Design review of an antibody Fv against the LytTR domain of RcoM

The target is the HTH LytTR-type domain of RcoM, a CO-responsive transcriptional regulator from Rhodospirillum rubrum. The site spans strands and adjoining loops that mix aromatic, aliphatic and charged side chains.

Target sequence: VPLGLGETTEFVDTAGVIYLEADGHYSRVHTAFGHSFCPLALAELERRLDPDQFLRVHRSYIVALAHVRAFRKRESGGLLVMDTGAGDLVPIGRAQVTRLRGLLAI

Starting design: VH: QVQLVQSGAEVKKPGSSVKVSCKASGGSFEHHPIHWVRQAPGQGLEWMGGILLLEDRIDYNQRFKGRVTITADESTSTAYMELSSLRSEDTAVYYCARGVGTSFEGSAFDYWGQGTLVTVSS VL: DIVMTQTPLSLSVTPGQPASISCRSSQSLLDDKGITLLHWYLQKPGQSPQLLIYFASKRESGVPDRFSGSGSGTDFTLKISRVEAEDVGVYYCMQTLQLPLTFGQGTKLEIK

The two are predicted to dock like this:
Amino acid sequence: VPLGLGETTEFVDTAGVIYLEADGHYSRVHTAFGHSFCPLALAELERRLDPDQFLRVHRSYIVALAHVRAFRKRESGGLLVMDTGAGDLVPIGRAQVTRLRGLLAI
Amino acid sequence: QVQLVQSGAEVKKPGSSVKVSCKASGGSFEHHPIHWVRQAPGQGLEWMGGILLLEDRIDYNQRFKGRVTITADESTSTAYMELSSLRSEDTAVYYCARGVGTSFEGSAFDYWGQGTLVTVSS
Amino acid sequence: DIVMTQTPLSLSVTPGQPASISCRSSQSLLDDKGITLLHWYLQKPGQSPQLLIYFASKRESGVPDRFSGSGSGTDFTLKISRVEAEDVGVYYCMQTLQLPLTFGQGTKLEIK
């Protein structure tokens, strides 16, 4: 499913997407090799993306399940370590941790 | 749209302290590192330190030997940098800048504040 | 500390001509995932720095395609294929591989 629906750019292959971040009314797409602008808000992206591959883990974040490298437990929810070069962190709430564990068999 | 707005210019005496603010809007303040970079007149850029609330992490450039204190207030989306024991060579423009990613290092800085001139004179 | 060395420190270019700025690091900027943690900024007169190139070769959104970055390991180059008047300012490379984060000394670009 393509992302990155800019006026002058091609659709972005979702296989390379590691996580998506809210940026006002738009979204920022994070990949292993960079970042790009997406004109769609996270709510619209959530509706379009395959729920077996992507999970909305926070009001500001959607993660690609295949690119979650690690989970760091906290008192309420946790932090996902994403498979970006720098190991970006994404917060996840307690309820979503349970769902994530089911989807990843962890 | 992320925007970083800094406090106004200050004139300080040697030996005093200055505290510069950096208010973020339009983004997830607590999830991105805020870095502080200074630039003396006619000189290059020098990293001073940064804060990432997501990990409760603060790190400093050791060149400042404990004279720099970086804090943040989540409720106002504002980061602060305080430089103590001011000397004339601390006269500089002080910038805040935001890292692209949500980890402390590794990313470029995608948004910068407008800069705050601090002049240290007797 | 990783030392970043830029050459030249100043250059003066006729509009429409190419420009090339070198940045050398005291150690490799390649991380364990194969990403080069070297970035380029332009500081136009009276302005804050702005991001041009990240990860050595990736152009930030809104940056004209006449700007390109290349290099790996310790040697990096920023090229402007045809210099325009709005390109004047000071160019800085920066590494984000390890603390302290460090910048090159800057290269001032002027128009002849």
């Amino acid at each position: 499913v393509p992302l990155g629906l800019g006026e002058t750019t091609e659709f972005v292959d979702t296989a390379g997407v590691i996580y998506l971040e809210a940026d006002g009314h738009y979204s920022r797409v994070h990949t292993a090799f960079g970042h790009s602008f997406c004109p769609l808000a996270l709510a619209e992206l959530e509706r379009r993306l395959d729920p077996d591959q992507f999970l909305r883990v926070h009001r500001s974040y959607i993660v690609a399940l295949a690119h979650v490298r690690a989970f760091r437990k906290r008192e309420s929810g946790g932090l996902l370590v994403m498979d970006t070069g720098a190991g970006d962190l994404v917060p996840i709430g307690r309820a979503q941790v349970t769902r994530l564990r089911g989807l990843l068999a962890i | 749209q992320v925007q970083l707005v800094q406090s106004g210019a200050e004139v300080k005496k040697p030996g005093s302290s200055v505290k510069v603010s950096c208010k973020a809007s339009g983004g997830s303040f607590e999830h991105h590192p805020i870095h502080w970079v200074r630039q003396a007149p006619g000189q290059g850029l020098e990293w001073m330190g940064g804060i990432l609330l997501l990990e409760d992490r603060i790190d400093y450039n050791q060149r400042f030997k404990g004279r720099v204190t970086i804090t943040a207030d989540e409720s106002t989306s504002t980061a602060y940098m305080e430089l103590s024991s001011l000397r004339s060579e601390d006269t500089a423009v002080y910038y805040c800048a935001r890292g692209v990613g949500t980890s402390f290092e590794g990313s470029a800085f995608d948004y910068w504040g407008q800069g705050t001139l601090v002049t240290v004179s007797s | 500390d990783i030392v970043m060395t830029q050459t030249p420190l100043s250059l003066s270019v006729t509009p429409g001509q190419p420009a090339s700025i070198s940045c050398r690091s005291s150690q490799s900027l390649l991380d364990d995932k194969g990403i080069t943690l070297l970035h380029w900024y332009l500081q136009k007169p009276g302005q804050s720095p702005q991001l041009l190139i990240y990860f050595a070769s990736k152009r930030e959104s809104g940056v004209p395609d006449r700007f390109s970055g290349s290099g790996s390991g310790t040697d990096f180059t920023l090229k402007i294929s045809r210099v325009e008047a709005e390109d004047v300012g000071v160019y800085y490379c920066m590494q984000t591989l390890q603390l302290p984060l460090t910048f090159g000394q800057g290269t001032k670009l002027e128009i002849k």

Binder residues are marked HC (heavy chain) or LC (light chain) and numbered sequentially along each chain; unmarked residues belong to the target. None of these antibodies has been made or assayed, and all structures and outcomes are predictions. Each variant is compared with its parent, the best design so far.

1. Threonine goes in place of LC Asp31, a CDR-L1 residue that only grazes Gly85. The variant slightly outperforms the starting design in silico and becomes the parent. The threonine makes no lasting target contact, but LC Ile35 now rests against Gly85, so the benefit may come indirectly from how the loop sits.

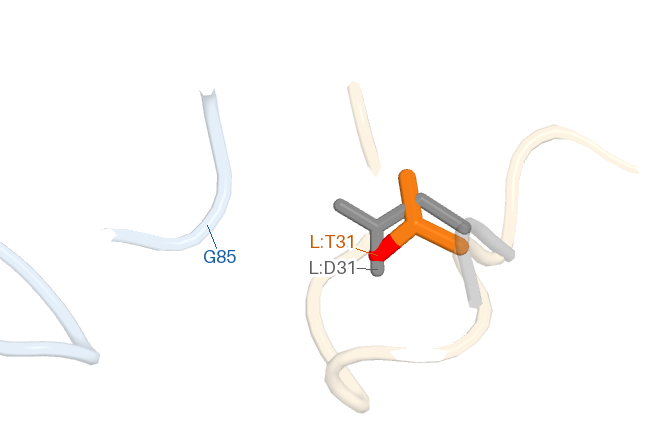
Threonine in place of LC Asp31 near target Gly85, with the old side chain gray, the new one orange and the target blue. Dashes in these pictures mark polar contacts in a single prediction; the discussion ignores those that don't recur across predictions.

2. In CDR-H1, serine is tried in place of HC His31, which hydrogen-bonds to Tyr61 and lies against Tyr61 and Pro91. The mutation is predicted to be beneficial and is kept. Serine preserves the Tyr61 interactions. Hydrogen bonds appear from HC Gly26 to Gly24 and HC Tyr111 to Asp23, although the HC Ser103 bond to Asp88 and the LC Lys33 salt bridge to Asp83 are lost. A smaller polar residue may let the heavy chain settle more comfortably.

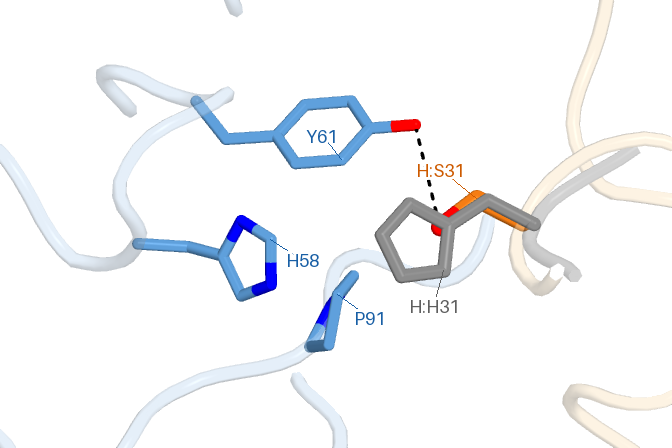
Serine in place of HC His31, with target His58, Tyr61 and Pro91.

3. This variant puts tyrosine in place of HC Arg98 and tryptophan in place of HC Thr102, both in CDR-H3. The arginine lies near the similarly charged Arg28, while the threonine touches Leu89 and hydrogen-bonds to its backbone. By the model, the variant is far less likely to bind, and it is dropped. No reliable binding arrangement emerges, so contacts cannot explain the loss. Crowding by either ring is possible.

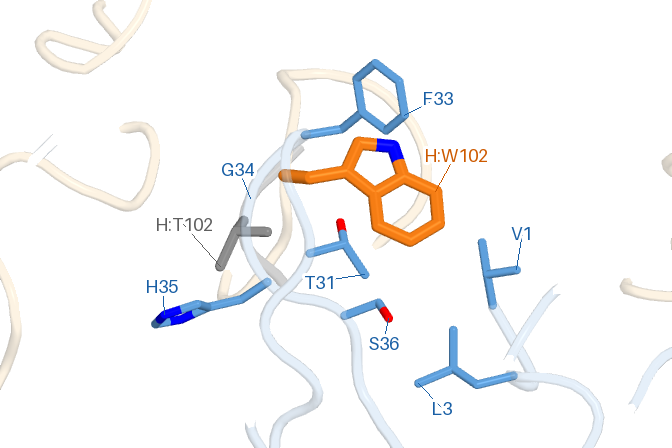
Tryptophan in place of HC Thr102, with the parent overlaid on the new pose near target Phe33, Gly34 and His35.

4. Serine goes in place of HC Val100, which leans on His35. The mutation is predicted to be neutral, and the parent stays. Serine only brushes Arg28, His30 and His35. The HC Glu55 salt bridge to Arg72 is among the losses, while HC Gln1 and HC Val2 reach Asp23. These shifts may offset each other, or the valine contact may matter little.

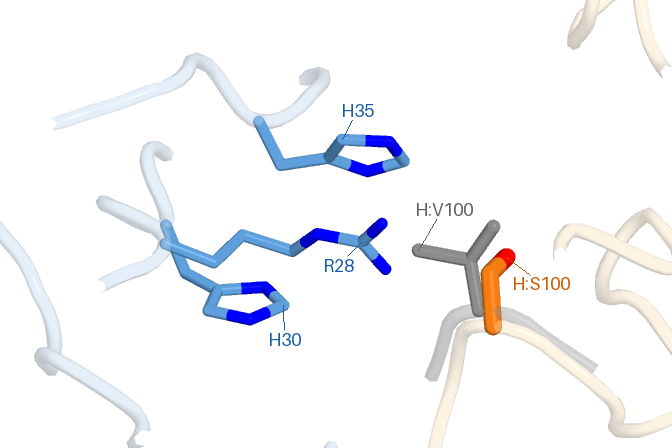
Serine in place of HC Val100, with target Arg28, His30 and His35.

5. Leucine is tried in place of LC Ile35, which contacts Gly85. The variant outperforms the parent in silico and replaces it. Leucine lies against Phe33 and Ala86 as well as Gly85. Moving the branch point one carbon away from the backbone probably gives a better fit between these target loops.

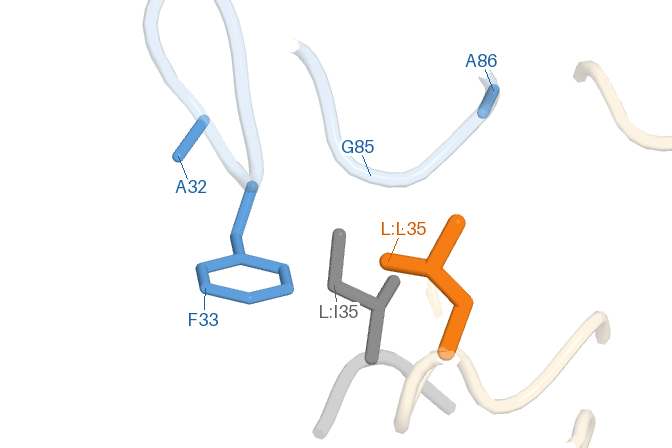
Leucine in place of LC Ile35, with target Phe33, Gly85 and Ala86.

6. Tryptophan in place of HC Val100 is paired with asparagine in place of HC Thr102, altering the residues that meet His35 and Leu89, respectively. The pair is predicted to be strongly deleterious and is discarded. Both new residues retain those contacts, but HC Ser31 loses its hydrogen bond to Tyr61 and HC Glu55 leaves Leu89, while HC Gln1 reaches His25. The heavy chain may be displaced, though neither mutation can be blamed alone.

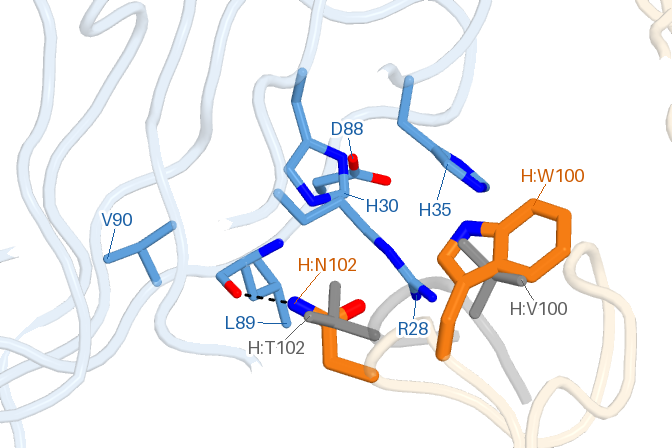
Tryptophan in place of HC Val100 and asparagine in place of HC Thr102, with target His35, Asp88 and Leu89.

7. Glycine goes in place of HC Thr102, at Leu89, and glutamate in place of HC Asp110, which touches Arg28 and forms a salt bridge with it. The model finds this variant more likely to bind, and both mutations carry forward. Glycine bonds to Leu89 backbone to backbone, and glutamate keeps the salt bridge. HC Ser31 gains contact with Pro91, and HC Leu54 with Arg74 and Val90, while the bonds to Asp23 and Gly24 disappear. Removing a side chain may let CDR-H3 approach the target strand, but this variant cannot separate the two effects.

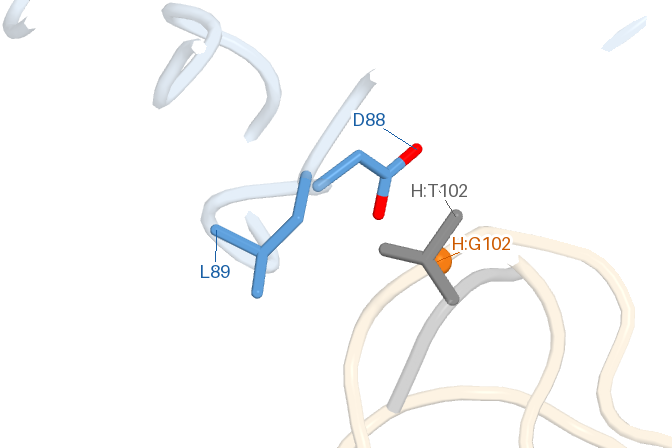
Glycine in place of HC Thr102, with target Asp88 and Leu89.

8. Threonine returns in place of HC Gly102, the backbone partner of Leu89, along with isoleucine in place of LC Leu35, which touches Phe33 and Gly85. The variant underperforms by a wide margin in silico, so the parent stands. Isoleucine keeps both contacts and threonine hydrogen-bonds to Asp88 and Leu89, but HC Ser31 no longer nestles against Tyr61 and Pro91, nor HC Leu54 against Arg74. Added hydrogen bonds apparently fail to make up for lost packing.

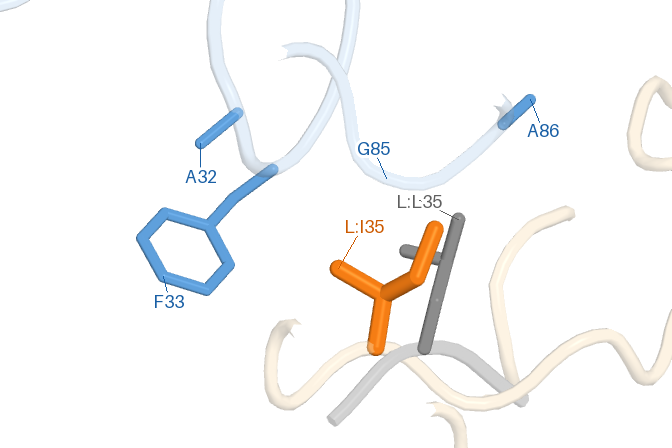
Isoleucine in place of LC Leu35, with target Phe33 and Gly85.

9. Asparagine is tried in place of LC Leu35, between Phe33 and Gly85. Predicted binding is essentially unchanged, and leucine stays. Asparagine keeps the Phe33 contact and trades Gly85 for a hydrogen bond to the Ala32 backbone. It resembles leucine in size and branching, which suggests that shape counts for more than hydrophobicity here.

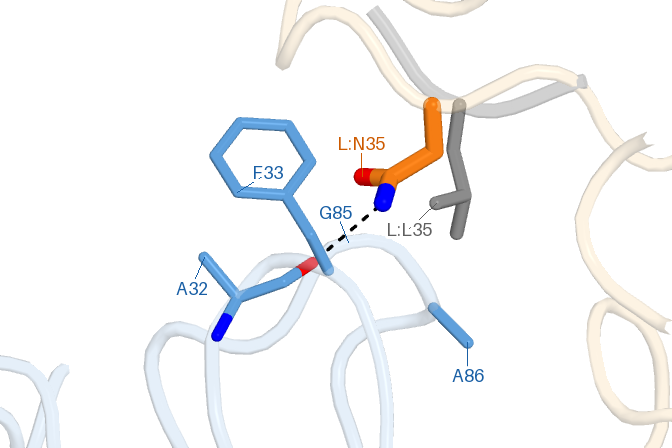
Asparagine in place of LC Leu35, with target Ala32, Phe33 and Gly85.

10. Phenylalanine goes in place of LC Leu35, again at Phe33 and Gly85. By the model, this variant is less likely to bind, and it is set aside. The ring touches Ala32, Phe33, Thr84 and Gly85, but LC Phe55 loses contact with Gly34. The extra bulk may disturb neighboring packing.

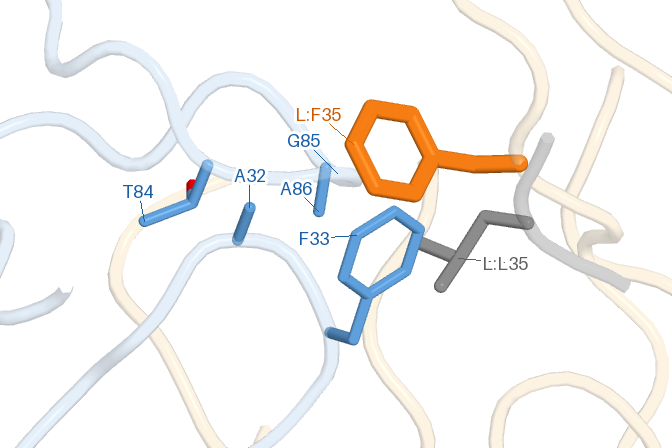
Phenylalanine in place of LC Leu35, with target Ala32, Phe33, Thr84 and Gly85.

11. Glutamate in place of LC Lys33 reverses the charge of a residue resting on Gly85. The mutation is predicted to be deleterious and is not kept. Glutamate still touches Gly85, so direct contacts do not explain the result. Repulsion from nearby Asp83, the lysine's partner in the starting design, is a plausible cause.

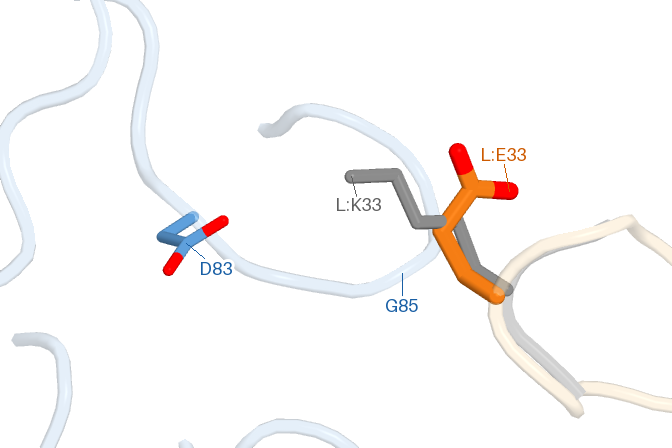
Glutamate in place of LC Lys33, with target Asp83 and Gly85.

12. Tyrosine is tried in place of HC His32, which hydrogen-bonds to Glu21. The variant underperforms in silico, and histidine remains. Tyrosine bonds to both Glu21 and Tyr61, but HC Ser31 loses its own bond to Tyr61 and its contact with Pro91. The larger ring seems to compete with its neighbor.

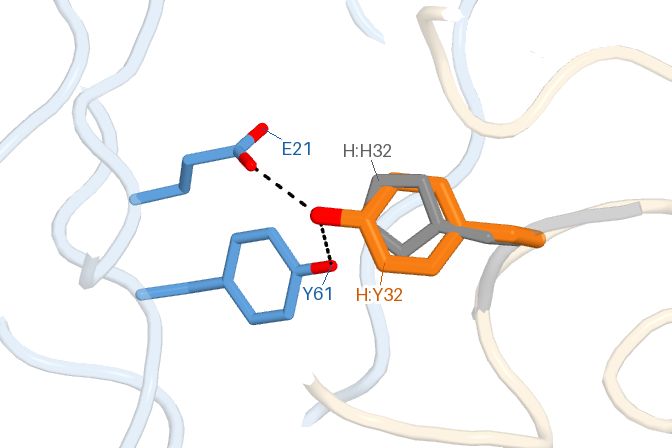
Tyrosine in place of HC His32, with target Glu21 and Tyr61.

13. Threonine goes in place of HC Gly102, opposite the Leu89 backbone, this time alone. The model rates the variant far less likely to bind, and glycine is retained. Threonine hydrogen-bonds to Asp88 and Leu89, yet HC Ser31 again loses its packing against Tyr61 and Pro91, and the HC Glu30 salt bridge to Arg74 breaks. This isolates glycine's value in the current parent, probably because it lets CDR-H3 and CDR-H1 seat together.

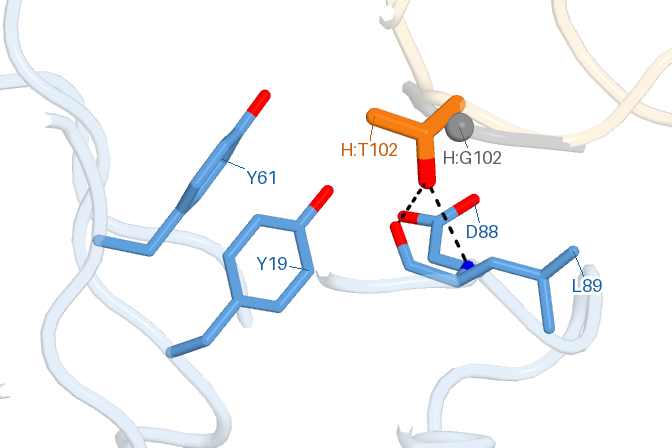
Threonine in place of HC Gly102, with target Tyr61, Asp88 and Leu89.

14. Phenylalanine is tried in place of HC Ser28, which only skims His58, Ser60 and Tyr61. The variant performs about as well as the parent in silico and is not adopted. The ring meets His58, Arg59 and Pro91, but HC Ser31 loses Pro91, and HC Glu30 and HC Leu54 lose their interactions with Arg74. Gains and losses appear to cancel.

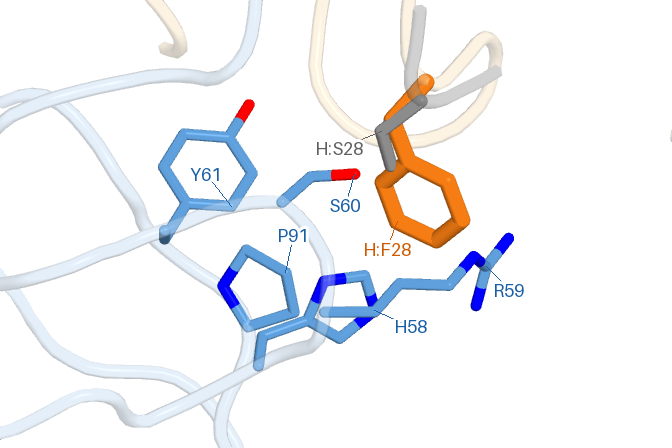
Phenylalanine in place of HC Ser28, with target His58, Arg59 and Pro91.

15. Isoleucine goes in place of the lightly engaged HC Ser28, and leucine in place of HC Ser31, which contacts Tyr61 and Pro91. Together they are predicted to be strongly deleterious, leaving the parent unchanged. The model cannot place this variant reliably, so its contacts are unknown. Leucine's side chain cannot hydrogen-bond to Tyr61, which may contribute, but neither mutation is tested alone.

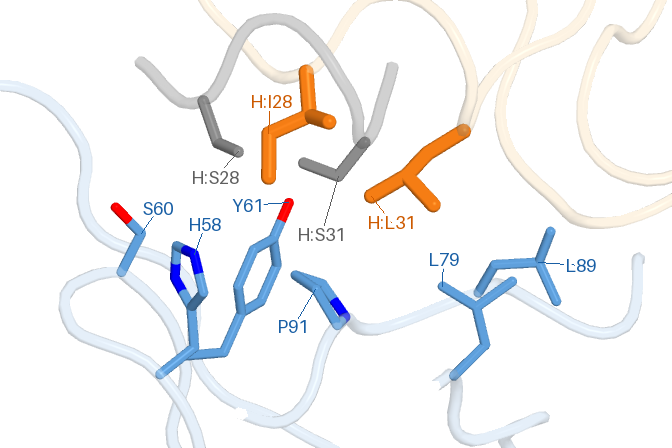
Isoleucine in place of HC Ser28 and leucine in place of HC Ser31, with target His58, Tyr61 and Pro91.

The best design overall is variant 7, which carries HC Ser31, HC Gly102, HC Glu110, LC Thr31 and LC Leu35. It far outperforms the starting design in silico, and its interface is predicted with confidence.

Final design: VH: QVQLVQSGAEVKKPGSSVKVSCKASGGSFESHPIHWVRQAPGQGLEWMGGILLLEDRIDYNQRFKGRVTITADESTSTAYMELSSLRSEDTAVYYCARGVGGSFEGSAFEYWGQGTLVTVSS VL: DIVMTQTPLSLSVTPGQPASISCRSSQSLLTDKGLTLLHWYLQKPGQSPQLLIYFASKRESGVPDRFSGSGSGTDFTLKISRVEAEDVGVYYCMQTLQLPLTFGQGTKLEIK

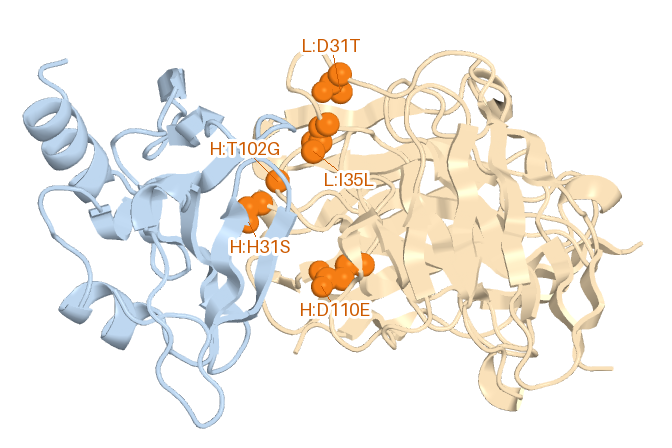
The final complex, with the target pale blue, the binder pale orange and side chains that differ from the start as orange spheres.

The predictions favor compact residues that let the heavy-chain loops seat together: glycine at HC 102 against the Leu89 backbone, serine at HC 31 against Tyr61 and Pro91, and histidine at HC 32 for Glu21. On the light chain, they favor a medium side chain, leucine or asparagine, at LC 35 beside Phe33, and lysine over glutamate at LC 33.

The modelled interface also uses acidic residues at HC 30, HC 55 and HC 110 to meet Arg74, Arg72 and Arg28, respectively. HC Leu54 covers the hydrophobic patch around Leu79 and Leu89, while LC Tyr54 and LC Phe55 lie along Phe33 to His35. No variant isolates these contributions.

Serine at HC 100 and phenylalanine at HC 28 are tolerated without predicted gain. The predictions disfavor threonine at HC 102, tyrosine at HC 32, phenylalanine at LC 35, and the bulky pairs tried in CDR-H1 and CDR-H3. Above all, they argue against adding contacts at the expense of the fit around Tyr61 and Pro91.